Student: The target is a single-stranded DNA-binding protein from Bacteroidota: MNAMKNRVQLIGNAGNDPEVKTLENGKKLAHLTIATNERYTNDKGEKVEQTEWHRVTAWGKTAEIIEKYVVKGKEVAIEGKLTHRSYDDKNGEKKYVTEVVVNEILLLSK

The starting design is a 68-residue minibinder: GPISEAELERDLAEMRRLEEEWFREWFEMIGEDYGAMTEEQQERYMEEWFAENREAMIEFLREPQDQA

The predicted pose of the binder on its target:
């Protein structure tokens, strides 16, 4: 499987109604955030709940599925590729942004 | 049929503009200011993502369109 070099799975909820754009050639792009929640016990024995927000971009058929079926709060599973970039923030500190480009999406909630 | 090189480059440029719009919205959402970056910083920021995804975007744009 060529995609094993860079593969991630996220299961969570759409953080916003997706934005969908259509190219002049008719192909579709979609963008959304996915919130993943995790609960664990830290080194001090405290129960912690952590939410991670993931930027997610989809192209083509997966974007069409997102346009038709995904709204804020919808539970989804995606499989895709991690991408990275960096910028300097207003204080001059380097920050990194990680994004996921969707390969497959499954709709999980009712 | 297969798209020409010129069509491919136009479509890639369009994808780049649309992705940049979403990044500006992201900066607003997290309290950063995209406009505070110099043009060179903005270009470098976008180029890192675009370069990493270029092959996948080309593959996507070359897929046959199966609906109007």

Where do they meet?

Tutor: All structures and binding outcomes here are computed, not measured. The binder's two helices lie across the target's strands. Binder Met15, Leu18, Trp22 and Phe60 gather around target Leu29, while binder Trp49, Ala56 and Met57 cover target Trp59. Charged target residues, including Lys21, Arg55, Arg85 and Glu99, also line the site.

Student: Should L18I be considered a gain-of-binding variant?

Tutor: Yes, it gains predicted binding and becomes the best design so far. In the first helix, Ile18 rests against target Lys21 and Leu29, just as leucine does. Its different branching may fit better, but those unchanged partners don't explain the gain.

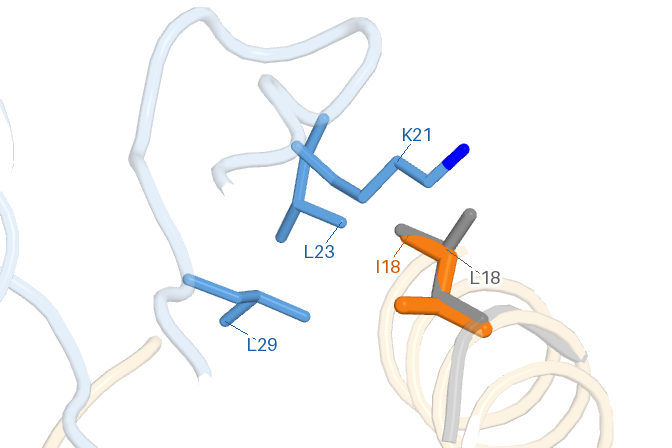
L18I beside target Lys21, Leu23 and Leu29, with the old side chain gray, the new one orange and target residues blue. The close-ups each come from a single predicted structure, whose polar contacts are dashed; the text goes by what most predictions agree on, which may be fewer bonds.

Student: Is N53H expected to be affinity-enhancing or affinity-reducing?

Tutor: Expected to be neither, so Asn53 stays. In the second helix, histidine keeps asparagine's contact with target Trp59 and also reaches Val101, but binder Trp26 loses touch with target Tyr87.

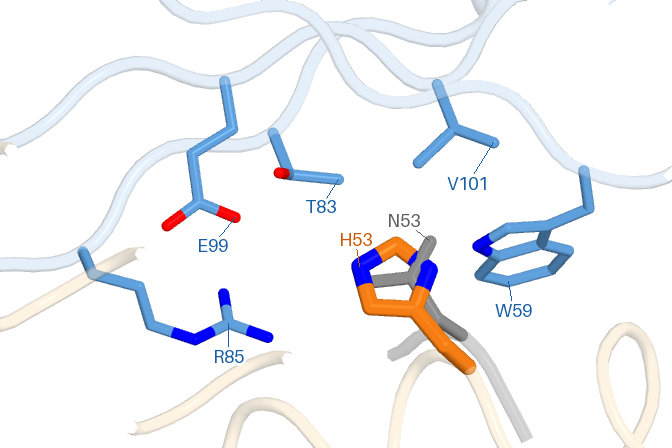
N53H with target Trp59, Thr83, Arg85, Glu99 and Val101.

Student: Tell me whether M57I affects how the binder binds the target.

Tutor: It doesn't appear to in the predictions, and Met57 stays. Either side chain lies against target Trp59 from the second helix, suggesting that both supply adequate hydrophobic cover.

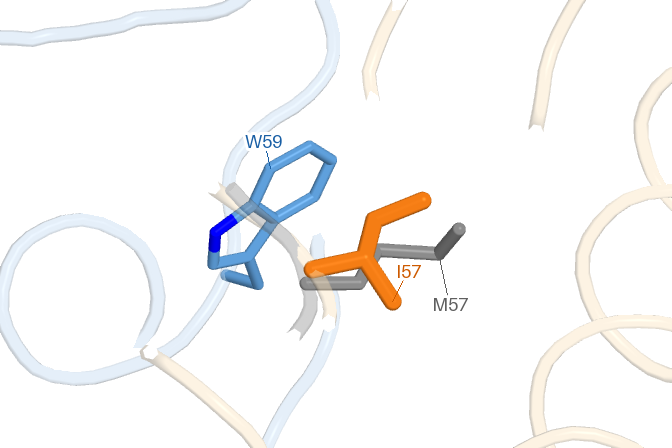
M57I beside target Trp59.

Student: Would E48D hurt how this binder sticks to the target?

Tutor: No, no real effect is predicted, so Glu48 remains. This second-helix glutamate leans on target Arg85, which the shorter aspartate only grazes. That contact seems to contribute little.

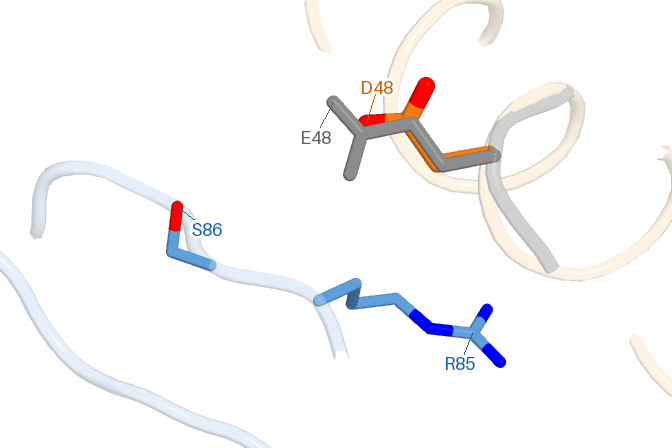
E48D with target Arg85 and Ser86.

Student: Comment on whether E63Q favours or disfavours binding.

Tutor: It is predicted to do neither and isn't kept. This loop residue hydrogen-bonds to target Lys27 through its backbone, which glutamine can do just as well without the charge.

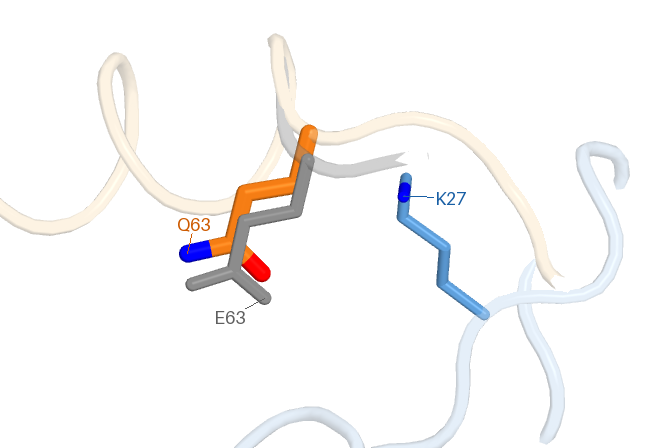
E63Q beside target Lys27.

Student: Choose one label for E21W: beneficial, detrimental, or neutral.

Tutor: Neutral, as modelled, so binder Glu21 stays. Its salt bridge from the first helix to target Lys21 gives way to tryptophan packing against target Glu19 and Lys21, perhaps an even trade.

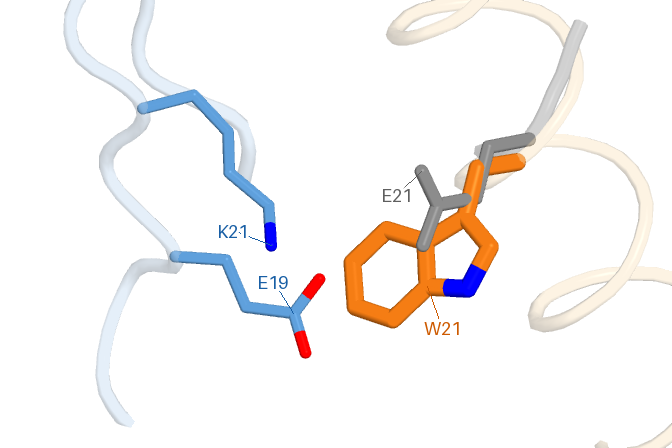
E21W with target Glu19 and Lys21.

Student: Should D33R be considered a gain-of-binding variant?

Tutor: Yes, the predicted gain is large, making this the best design so far. Late in the first helix, Asp33 has no steady partner, whereas Arg33 lies against target Trp53. Arginine's long, positive side chain suits an aromatic ring.

The pose also shifts. Binder Glu19 leaves the like charge of target Glu99, forming a salt bridge with target Arg55 and hydrogen bonds to target Thr57 and Trp59. The benefit may therefore extend well beyond the replaced residue.

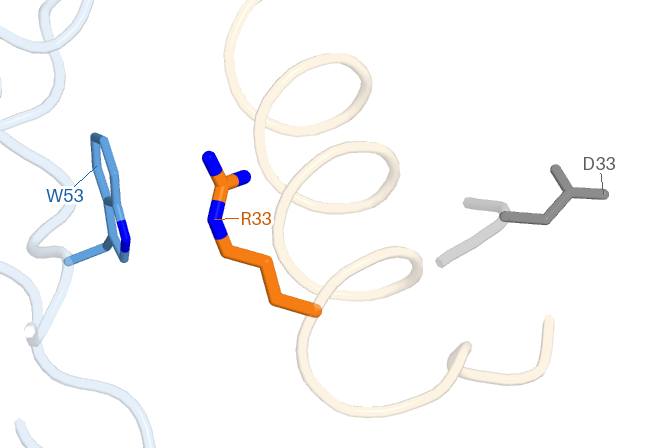
D33R beside target Trp53, with the old binder laid onto the new pose.

Student: Are E21D and W49D together expected to enhance or reduce affinity?

Tutor: They are expected to reduce it sharply, and neither is kept. Beforehand, binder Glu21 only brushes target Lys21, while Trp49, in the second helix, covers target Thr57 and Trp59 and hydrogen-bonds to target Glu99. The variant cannot be placed reliably, so its contacts are unknown. Trading a large ring for a negative charge near Glu99 is a plausible cause, but neither replacement is tested alone.

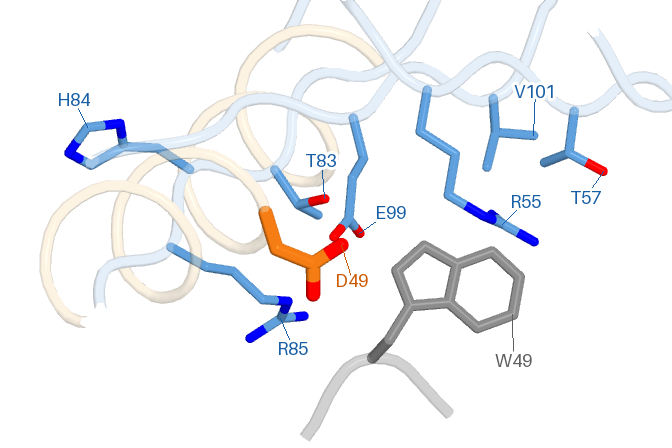
W49D laid onto the earlier design's pose, with target residues including Thr57, Arg85 and Glu99.

Student: Tell me whether D11L with A68Q affects binding.

Tutor: It seems to: predicted binding improves, and both join the best design so far. In the first helix, Asp11's hydrogen bond to target Asn25 becomes leucine packing against target Glu24 and Asn25. Binder Arg10 also gains a salt bridge to Glu24, perhaps helped by the removal of a nearby negative charge. At the binder's tip, Gln68 reaches target Lys61, where alanine has no lasting contact. Either replacement, or both, could be responsible.

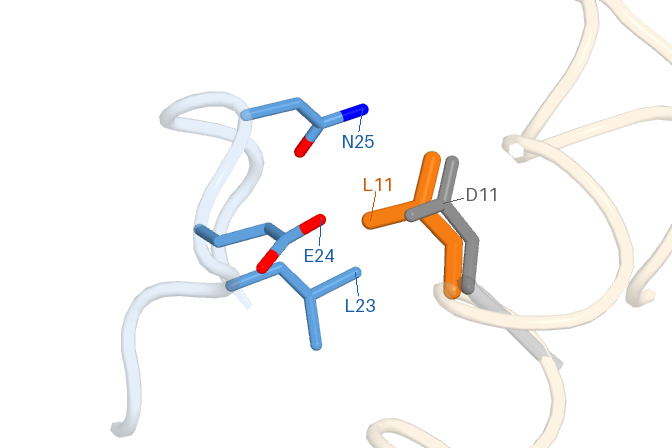
D11L with target Leu23, Glu24 and Asn25.

Student: Would W22F hurt how this binder sticks?

Tutor: No, it is predicted to make little difference, and Trp22 stays. Phenylalanine at this first-helix position loses the hydrogen bond to target Glu19 and the contact with Val20, but still covers target Glu19, Lys21, Leu29, Ala30 and His31. Aromatic packing seems to be enough.

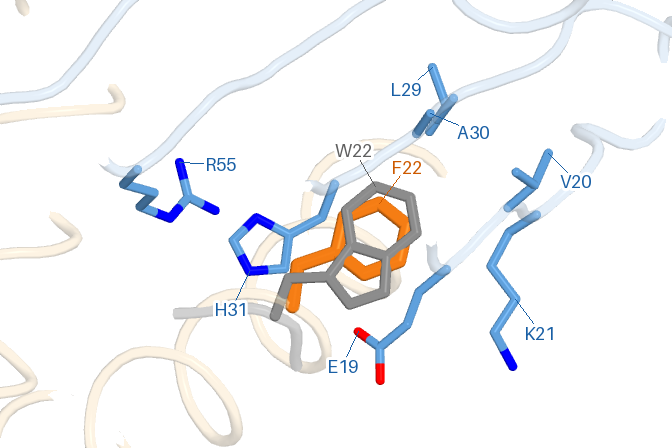
W22F among target residues including Glu19, Lys21, Leu29 and His31.

Student: Comment on whether E19L with Q65L favours or disfavours binding.

Tutor: The pair disfavours predicted binding and is dropped. Leucine at binder position 19, in the first helix, cannot make glutamate's salt bridge to target Arg55 or its hydrogen bonds to Thr57 and Trp59. Binder Trp26 also loses some packing. In the tail, Leu65 settles against target Lys27, which glutamine only skims. The lost polar bonds look the likelier cause, though this pair alone cannot establish that.

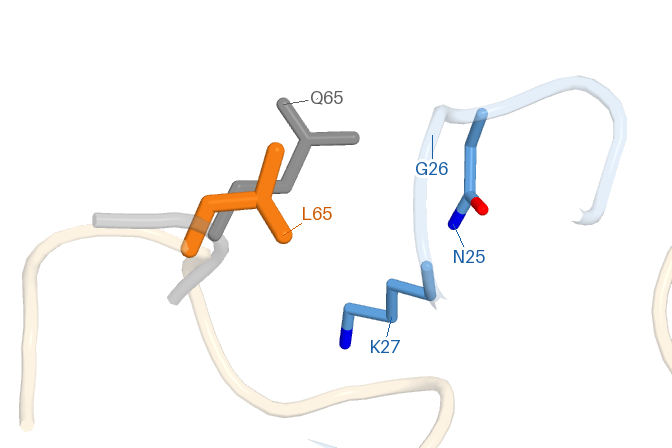
Q65L with target Asn25, Gly26 and Lys27.

Student: Choose one label for E19L with W26F: beneficial, detrimental, or neutral.

Tutor: Detrimental in the predictions, so neither is carried forward. Binder Leu19 again forfeits the polar bonds. Further along that helix, Phe26 keeps target Trp53, Arg55 and Val97 but lacks tryptophan's reach to Thr33 and His54. Both designs containing E19L fare worse, which points toward that replacement and leaves the smaller ring's own effect unresolved.

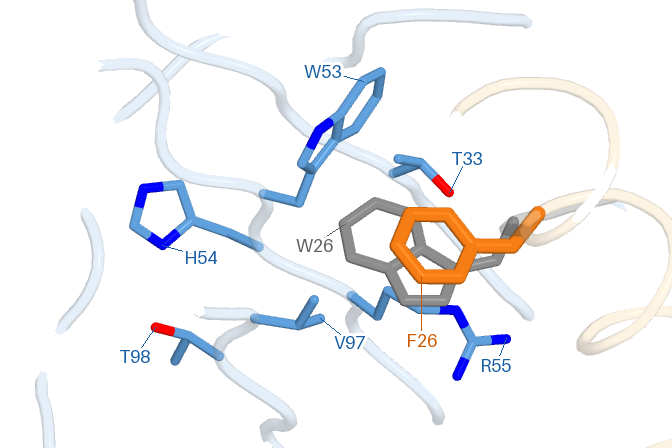
W26F with target Thr33, Trp53, His54, Arg55, Val97 and Thr98.

Student: Should E48P be considered a gain-of-binding variant?

Tutor: No, it loses a great deal of predicted binding and is set aside. Binder Glu48 now forms a salt bridge with target Arg85, while the proline variant has no dependable pose. Since aspartate is tolerated here in an earlier design, the likelier problem is proline distorting the second helix, as it lacks a backbone hydrogen-bond donor.

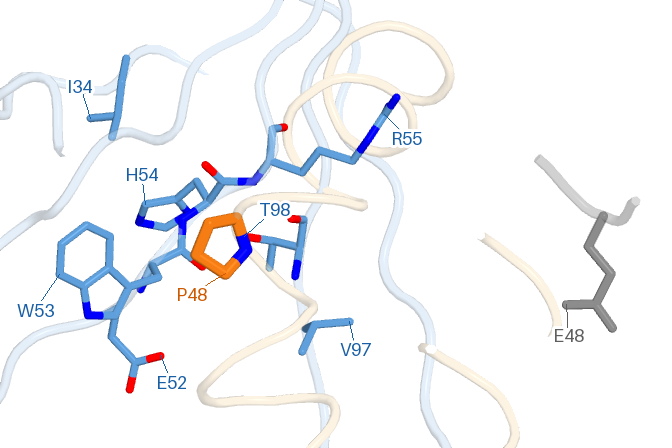
E48P laid onto the earlier design's pose, with target residues including Trp53, Arg55 and Val97.

Student: Is E48D with Q65L expected to be affinity-enhancing or affinity-reducing?

Tutor: Expected to be neither, so the best design so far stands. Binder Asp48 gives up the salt bridge to target Arg85, while Leu65 makes fuller contact with target Lys27. The effects could be small or could cancel.

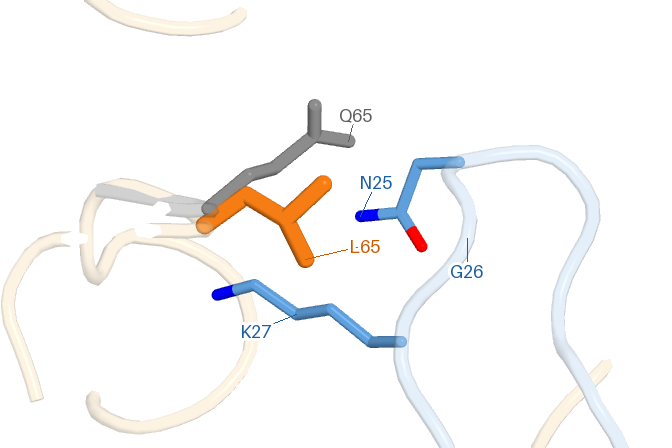
Q65L beside target Asn25, Gly26 and Lys27.

Student: Tell me whether E52Q affects binding.

Tutor: It doesn't appear to, as computed, and binder Glu52 stays. Glutamine in this second-helix position keeps the backbone hydrogen bond to target Lys81 and replaces the salt bridge to target Arg85 with a hydrogen bond. A neutral polar partner seems sufficient.

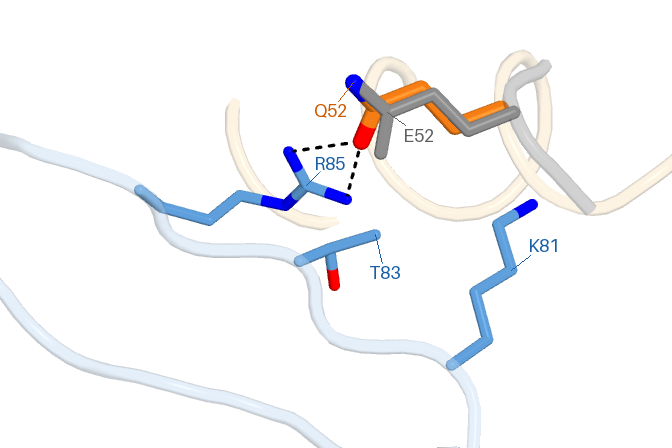
E52Q with target Lys81, Thr83 and Arg85.

Student: Would E48D alone hurt how the best design so far sticks?

Tutor: No, no real effect is expected, and it isn't adopted. Aspartate hardly reaches target Arg85, so glutamate's salt bridge looks dispensable. This also suggests that Q65L is roughly neutral, strengthening the case against E19L in their shared design.

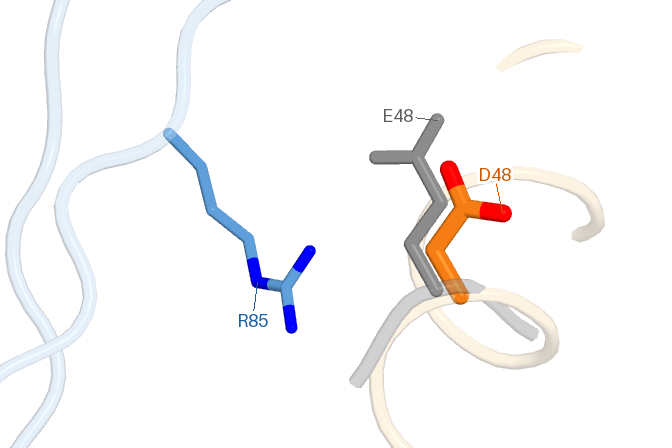
E48D beside target Arg85.

Student: Which design comes out best overall?

Tutor: The one carrying D11L, L18I, D33R and A68Q. It has a confidently modelled interface and is predicted to bind far better than the start: GPISEAELERLLAEMRRIEEEWFREWFEMIGERYGAMTEEQQERYMEEWFAENREAMIEFLREPQDQQ

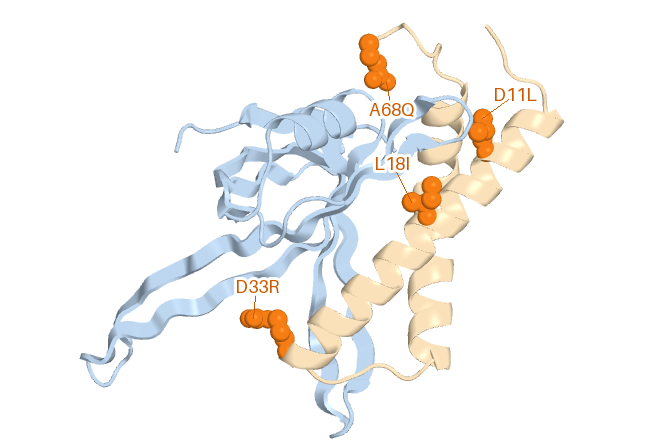
The whole final complex, with the target pale blue, the binder pale orange and side chains that differ from the start as orange spheres.

Student: What does this target want from a binder?

Tutor: The predictions favour hydrophobic cover over target Leu29 and Trp59, supplied by binder Met15, Ile18, Trp22, Trp49, Met57 and Phe60, though Met15 and Phe60 are never varied. Isoleucine is preferred to leucine at binder position 18, while 22 accepts phenylalanine and 57 accepts isoleucine.

They also favour binder Arg33 against target Trp53, with binder Trp26 packed nearby, and apparently a glutamate at binder position 19 to engage target Arg55, Thr57 and Trp59. Binder Leu11 and Gln68 are favoured as a pair, whereas the individual salt bridges from binder positions 48 and 52 seem optional.

What they discourage is proline at binder position 48 and, judging from paired replacements, leucine at 19 or aspartate in place of Trp49.